Nanobody edits against Clostridium phage XkdN-like protein

The target is a phage XkdN-like protein from Clostridium.

Target sequence: MNKMSLEDFIKKGLEKSEGIRKEADIEIEGYGPITFIRPTEDNILEYLDAQANAIKMNKNEEIIGTDYKLLANASKEFIYFSCPFLQNPELHKAWGIKDPLDAPVKAFGVENLAGIAKKIKEAFGDGKKTKEKLKN

Starting nanobody, numbered sequentially and not by an antibody scheme: QVKLEESGGGLVQAGRSLRLSCAASEHLSNFKLIGWFRQAPGKERESVAVITPDGDRTSYADSVKGRFTISRDNAKKTLYLQMNSLKPEDTAVYYCAAYKGAYYNGYSWGQGTQVTVSS

Computed backbone of the complex, before any changes:
């Protein structure tokens, strides 16, 4: 049984990195397709941590509710940093936004943030690759 | 507890330049967003320029685009705002602000530095 060599490990890592999807167009109700960029690993981990910490449990480890304030705040920042449109000062001016981090709430409403954050995570999870780059 | 300290404000004639500095108590890469806000008399505080921790993305208010430049020096834990071609409308208290994430209740703010632009 041959062990993985350092050279092969480096090569496989470079191939994986080259094939990672960096942008995705996601259909958003009321708007149509919007371009999102791949979240950083830190943003993904912080979002997952917030999802886990939003689950409220009783003594028997039964789920009794959701901390919606935490989930909305985590979803808001996750969306903002993954969406160039929401970071655009033309949008902030047009909508009277004084704090850039309010843009996702203004765009989608607080109640829809968690669903949109989930769509973004799914679009960039499960080994998704750069569109058309690896065909042929 | 994040500590932010602004400097570089003052009285300046229209058309001239100023450079604001913001010294942070921790490494700038610890923030998800860091930038400059300003508050003119009788107005809401508004973003002027923001930058991501990797420096890849900057965003400028439309009113300052092309005149102001945000930059950072990670080794000095310092954020800068270069303000060129100043106008009386730029008169405000300028605040450095840092955002760490969802568990933190909003931005951490500096004390502010006054910029007054005379005609």
């Amino acid at each position: 049984m041959n062990k993985m060599s350092l050279e092969d490990f480096i090569k496989k890592g470079l191939e994986k990195s080259e094939g990672i999807r960096k942008e995705a167009d996601i259909e958003i109700e009321g708007y149509g397709p919007i371009t999102f960029i791949r979240p950083t690993e830190d943003n993904i981990l912080e979002y997952l941590d917030a999802q886990a910490n939003a689950i409220k449990m009783n003594k028997n480890e039964e789920i009794i509710g959701t901390d919606y304030k935490l989930l909305a705040n985590a979803s808001k920042e996750f969306i903002y940093f993954s969406c160039p449109f929401l970071q655009n000062p033309e949008l902030h001016k047009a909508w009277g936004i004084k704090d850039p981090l309010d843009a996702p709430v203004k765009a989608f409403g607080v109640e829809n943030l968690a669903g949109i954050a989930k769509k973004i995570k799914e679009a960039f999870g499960d080994g998704k690759k750069t569109k058309e780059k690896l065909k042929n | 507890q994040v500590k932010l300290e602004e400097s570089g404000g003052g009285l300046v004639q229209a058309g001239r330049s100023l450079r604001l500095s913001c010294a942070a108590s921790e490494h700038l890469s610890n923030f998800k967003l860091i930038g400059w806000f300003r508050q003119a008399p009788g107005k809401e505080r508004e973003s002027v320029a923001v930058i991501t921790p990797d420096g890849d993305r900057t965003s400028y208010a439309d009113s300052v685009k092309g005149r102001f430049t945000i930059s950072r020096d990670n080794a000095k834990k310092t954020l800068y705002l270069q303000m060129n071609s100043l106008k009386p409308e730029d008169t405000a208290v300028y605040y450095c602000a840092a955002y760490k994430g969802a568990y933190y209740n909003g931005y951490s703010w500096g004390q502010g530095t006054q910029v007054t632009v005379s005609s």

All structures and binding effects described here are computed predictions, and none has been measured.

Trial 1 is S59G/G101M/Y107L, and from what the model says, it likely diminishes binding greatly. In the starting binder, Y107 in CDR3 hydrogen bonds to target D99 and rests against D99 and L101, while S59 in CDR2 and G101 in CDR3 only graze the target. The variant has no reliable bound structure. Leucine cannot replace the tyrosine's hydrogen bond, but any of the three edits could be responsible. The starting sequence remains the working design.

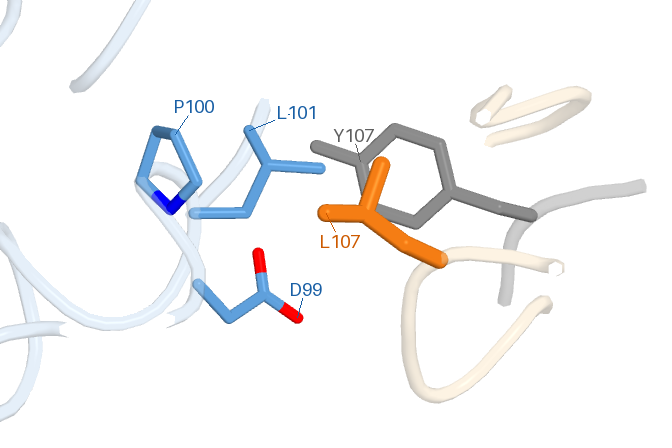
Y107L beside target D99, P100 and L101, with the old side chain in gray, the new one in orange and target residues in blue. These views use one predicted model apiece and draw its polar contacts as dashes; the description keeps to bonds found in a majority of the models.

Trial 2 tests S59E/Y107E on the target: a large predicted impairment, again without a dependable pose. Binder position 107 trades a ring that hydrogen bonds to target D99 for a negative charge. Repulsion from that aspartate is a plausible cause, though this trial alone cannot separate the two edits.

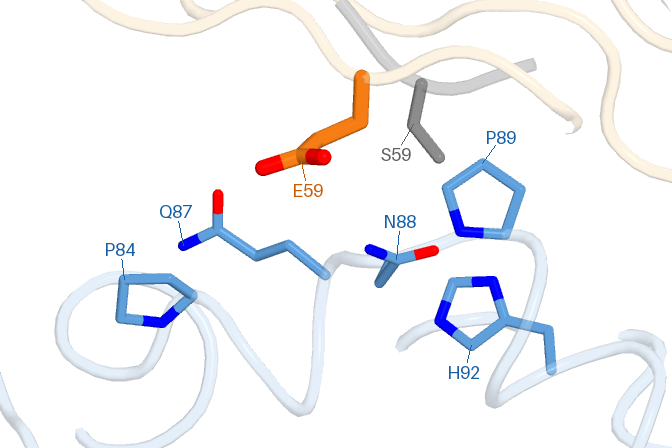
S59E with target Q87, N88, P89 and H92.

In trial 3, the S59Y/Y103G variant, the binder's predicted hold on the target is far weaker. Y103 in CDR3 starts out hydrogen bonded to target D49 and N53 and lying against L70. Glycine removes that whole side chain, while tyrosine adds bulk at binder position 59. Either could explain why the model cannot place the variant with confidence.

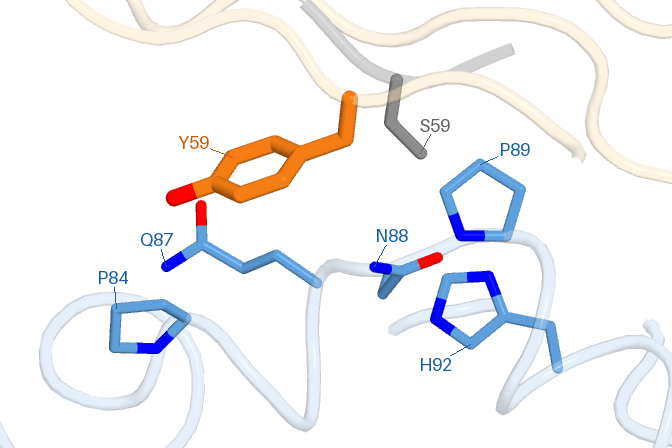
S59Y with target Q87, N88, P89 and H92.

For G101K, trial 4, the model expects binding to fall sharply. Binder G101 brushes target E77, so a lysine might seem a natural partner, yet no convincing complex forms. The likely lesson is that this point in CDR3 has little room for a long side chain, or needs a backbone shape that lysine disfavors. The methionine in trial 1 may meet the same difficulty.

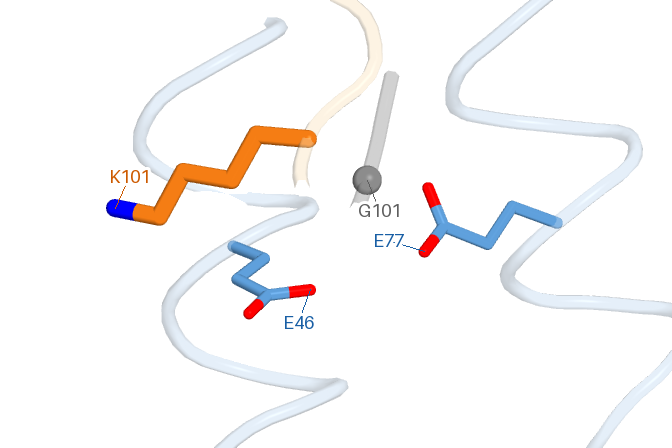
G101K with target E46 and E77.

Looking at S59E alone in trial 5, the predicted binding verdict is favorable. Where serine only skims target Q87, P89 and H92, glutamate lies against P89 and hydrogen bonds to H92. Its extra length appears to bring a good acceptor within reach of the histidine. This also points to Y107E as the damaging edit in trial 2. S59E enters the working design.

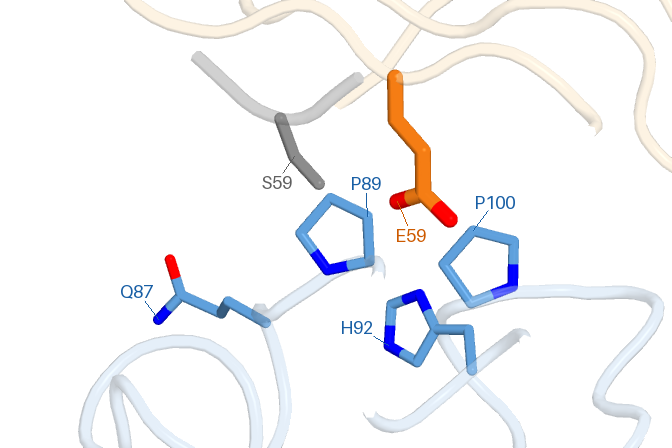
S59E with target Q87, P89, H92 and P100.

Bearing Y107V in trial 6, the binder is predicted to bind less strongly. Valine touches target D99 and P100, but gives up the tyrosine's hydrogen bond to D99 and its contact with L101. Nearby contacts shift too: binder L33 gains target Y80 and P100, and binder F37 moves from D99 to P100, while target K98 loses its contact with binder E46 and its backbone hydrogen bond with binder S47. The tyrosine may therefore help seat the framework against this target loop, and it stays.

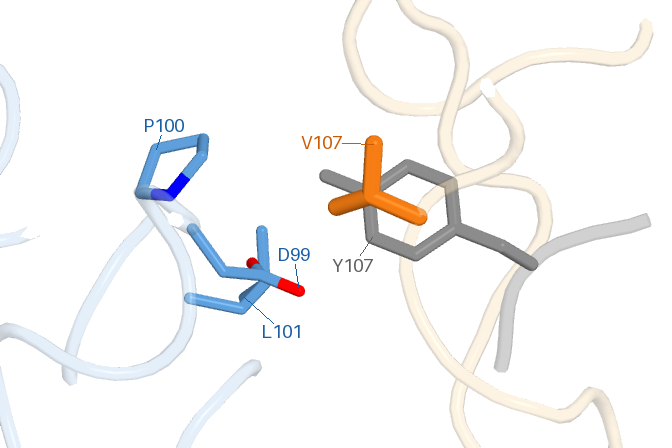
Y107V with target D99, P100 and L101.

Trial 7 is K32R, which according to the model likely has no real effect on binding. In CDR1, arginine preserves the lysine's hydrogen bond to target N43, salt bridge to E77 and contact with F81, though not its salt bridge to target E46. Either long, positive side chain seems to suit this acidic patch. The working design keeps K32.

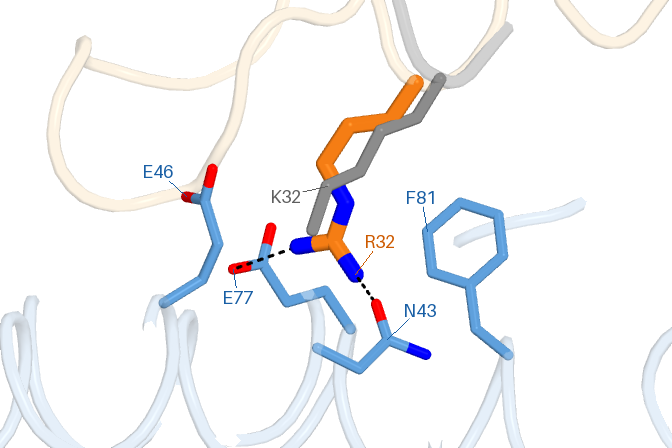
K32R with target N43, E46, E77 and F81.

Trial 8 tests V50Y on the target: a severe predicted impairment. Binder V50 in CDR2 sits at the edge of contact with target P100. Tyrosine presses against P100 and adds a hydrogen bond to target Y80, but binder E59 loses its hydrogen bond to H92. The large ring may displace its neighbors, costing more than its own new contacts return.

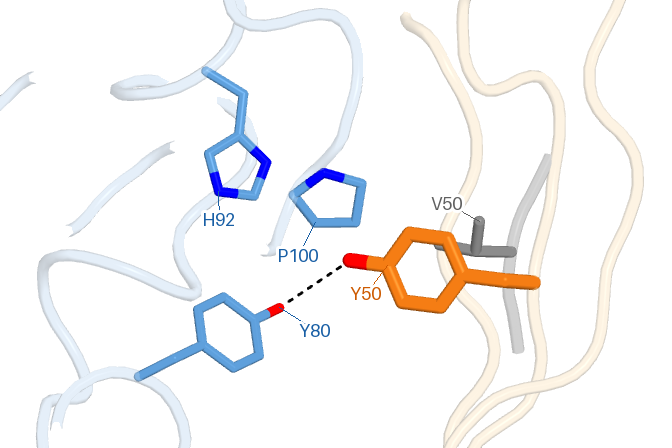
V50Y with target Y80, H92 and P100.

In trial 9, the L33F/R57Y/Y99S variant, the modelled hold on the target is much weaker. In the working design, binder L33 touches target L101, R57 grazes Q87, and Y99 lies across E77 and L101 while hydrogen bonding to E77. Serine is probably too short to do that tyrosine's job, and the two new rings may not fit. With no trustworthy pose, the cause stays unresolved.

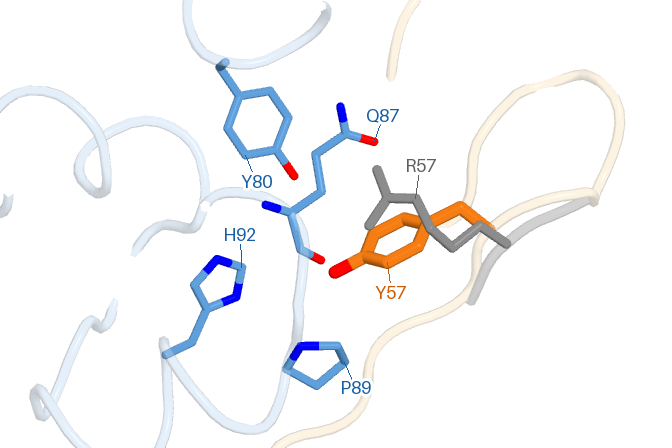
R57Y, with the variant laid onto the earlier design's pose, near target Y80, Q87, P89 and H92.

For A102R, trial 10, the model expects binding to fall steeply. The small CDR3 alanine nestles against target N73 and A74, and its backbone hydrogen bonds to E77. Arginine keeps A74 and reaches target A50 and L70, but loses N73 and the backbone bond. A long side chain here seems to stop the loop from sitting close to the helix.

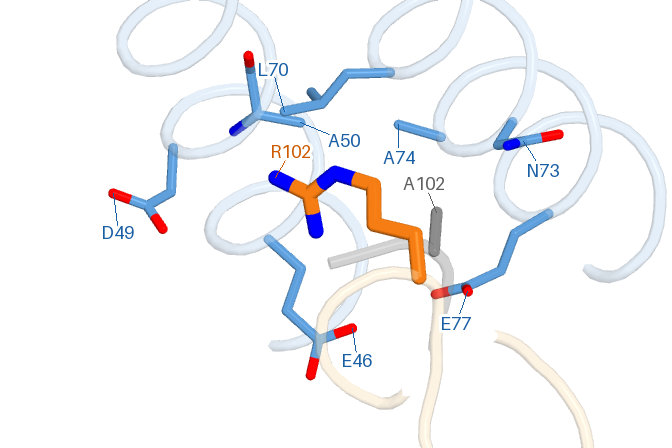
A102R with target A50, L70, N73, A74 and E77.

Looking at R57K in trial 11, the computed verdict is neutral. Lysine hydrogen bonds to target Q87, which arginine hardly reaches, and binder Y103 gains a hydrogen bond to target D49. Meanwhile binder E59 turns to Q87 and lets go of P89 and H92. The gains and losses appear to cancel, and R57 stays.

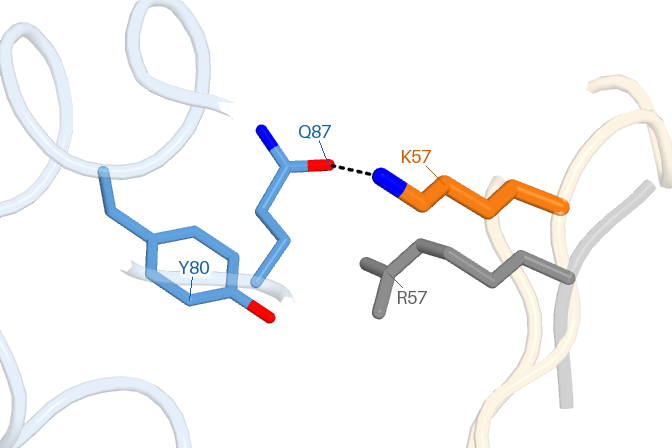
R57K with target Y80 and Q87.

Bearing K32V/L33P/R57Y in trial 12, the binder is predicted to bind far less strongly, and it finds no well-defined position on the target. Valine cannot make the bonds that binder K32 forms with target N43, E46 and E77. Proline replaces the leucine touching target L101 and may also bend CDR1. Both are reasonable suspects, but neither is separated from R57Y.

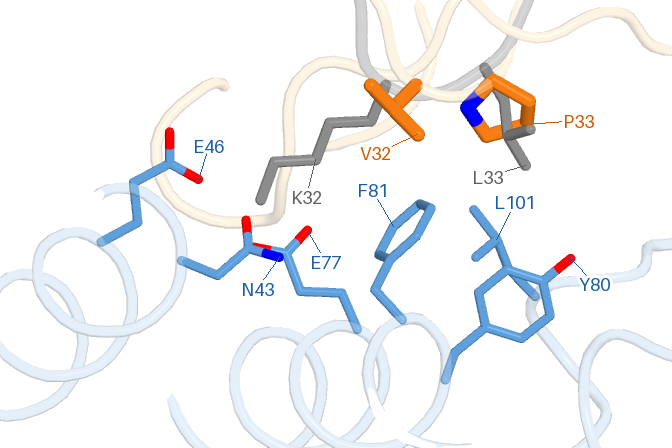
K32V/L33P, with the variant laid onto the earlier design's pose, near target N43, E46, E77, F81 and L101.

Trial 13 is G55I/Y103R, and from what the model says, it likely enhances binding. Binder Y103, which in the working design simply leans on target N53, becomes an arginine that lies against D49 and forms a salt bridge with it. In CDR2, I55 lightly touches target Q87 where glycine has no lasting contact, and binder R57 settles against Q87 too. The charge pair is the most evident gain, although the trial does not divide the credit. Both edits join S59E in the working design.

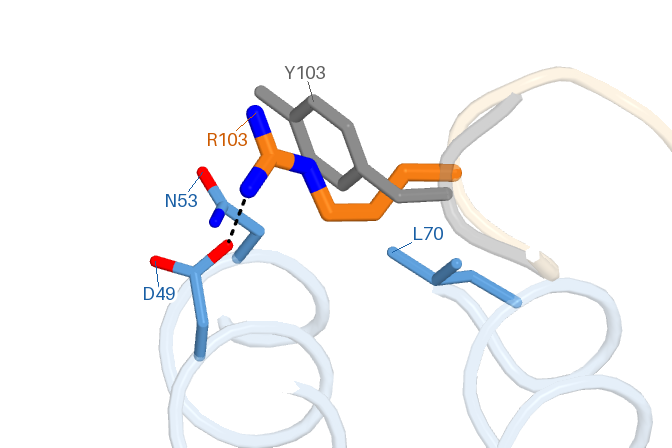
Y103R with target D49, N53 and L70.

Trial 14 tests L33K/E59K on the target: a large predicted impairment, with no reliable complex. Binder L33 rests on target F81 and L101, a nonpolar setting likely to resist a charge. E59K reverses the charge beside target P89 and removes the acceptor for the hydrogen bond with H92. Either edit, or both, could account for the loss.

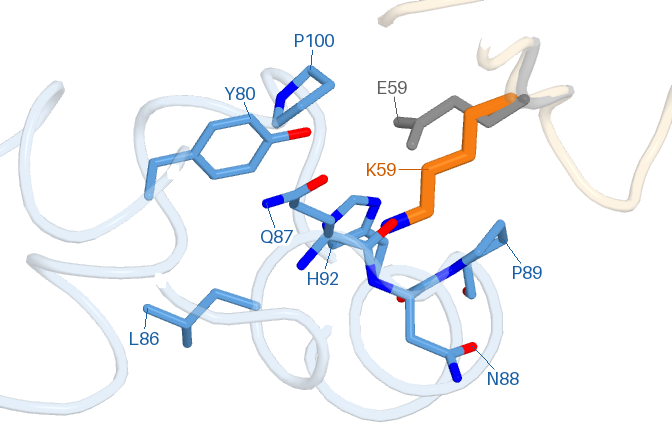
E59K, with the variant laid onto the earlier design's pose, near target Q87, P89 and H92.

In trial 15, the S29L variant, the binder's predicted hold is essentially unchanged. Neither serine nor leucine at this CDR1 position makes a persistent contact with the target, so the added nonpolar surface presumably has nothing to bury against. The edit is not kept.

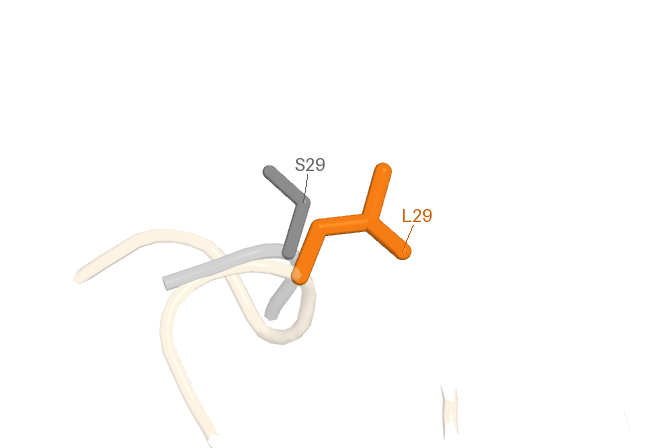
S29L, with no target residue close enough to be drawn.

For L33N/V50G/Y99R, trial 16, the model expects binding to drop a long way. The edits put a polar amide beside target F81 and L101, remove the valine near target P100, and replace the ring spanning target E77 and L101. Lost nonpolar packing is a possible explanation, but the variant's pose is too uncertain to show it, and no single edit can be blamed.

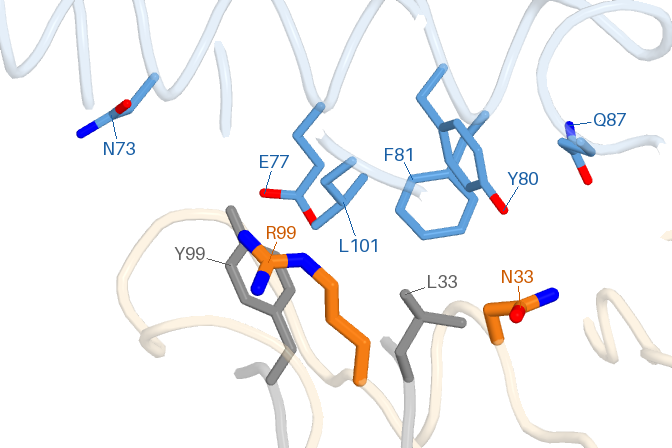
Y99R and L33N with target E77, Y80, F81 and L101.

Looking at T52N in trial 17, the predicted verdict is unfavorable. Binder T52 in CDR2 sits against target F81, whereas asparagine only skims F81 and Q87, and binder R57 loses its packing against Q87. The aromatic ring probably prefers threonine's methyl-bearing branch to a polar amide. The working design is unchanged.

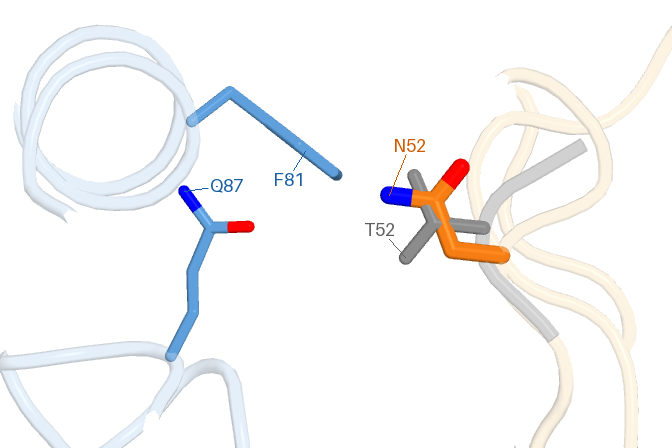
T52N with target F81 and Q87.

Bearing T52I/Y99R/G101P in trial 18, the binder is predicted to bind more strongly. I52 covers target Y80 as well as F81, and its CDR2 neighbors close in, D54 on F81 and I55 on both rings. Binder R99 keeps the tyrosine's contacts with target E77 and L101 and turns the E77 hydrogen bond into a salt bridge, though it comes near the like charge of target K76. Binder P101 rests on target E46, where glycine only brushes E77, and its compact ring may fit a turn that long side chains disturb. Some packing is lost: binder L33 leaves F81, R57 leaves Q87, and Y107 leaves L101. The gain belongs to the three edits together, and all are kept. Y99R also appears in trial 16, a reminder that a poor combination does not rule out each of its edits.

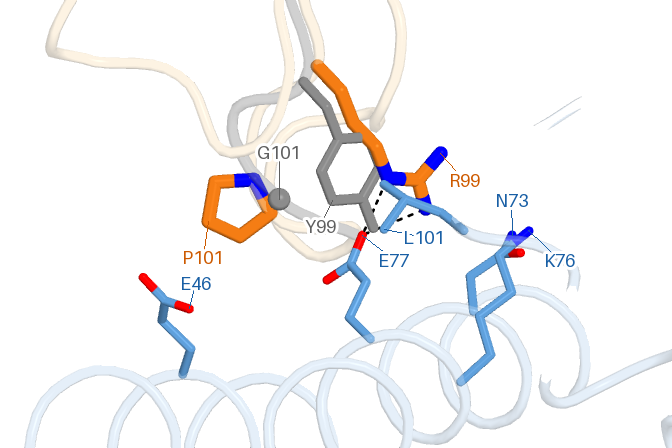
Y99R/G101P with target E46, K76, E77 and L101.

The best design overall carries T52I/G55I/S59E/Y99R/G101P/Y103R. It is predicted to bind far better than the starting nanobody, and its interface is modelled with confidence.

Final sequence: QVKLEESGGGLVQAGRSLRLSCAASEHLSNFKLIGWFRQAPGKERESVAVIIPDIDRTEYADSVKGRFTISRDNAKKTLYLQMNSLKPEDTAVYYCAARKPARYNGYSWGQGTQVTVSS

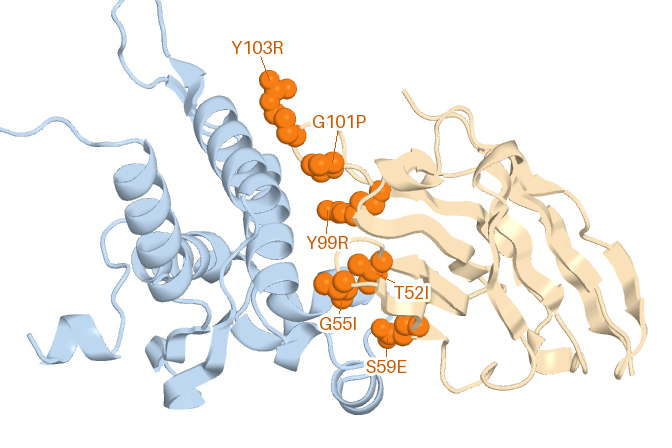
The whole final complex, with the target in pale blue, the binder in pale orange and the side chains that differ from the start as orange spheres.

The predictions favor positive charges that reach the target's acidic helices from particular binder positions: lysine or arginine at 32 beside target N43, E46 and E77, and, as parts of successful combinations, arginine at 99 for E77 and at 103 for D49 and N53. Between those arginines, CDR3 does best with compact residues, glycine or proline at 101 and alanine at 102. Long side chains there fare badly even when their charge complements the target.

Around target Y80, F81 and L101, the predictions favor nonpolar cover, supplied by binder I52, I55 and L33, although the evidence for each comes from combined edits. They also favor glutamate at 59 for target H92 and tyrosine at 107 for target D99. The framework contributes as well, with binder F37 on target D99, E46 and S47 on K98, and D62 paired with K93, though none of these is edited. The changes to avoid, on the computed evidence, are a bulky ring at 50, a polar amide at 52, a long basic side chain at 101 or 102, and a small or acidic replacement for Y107.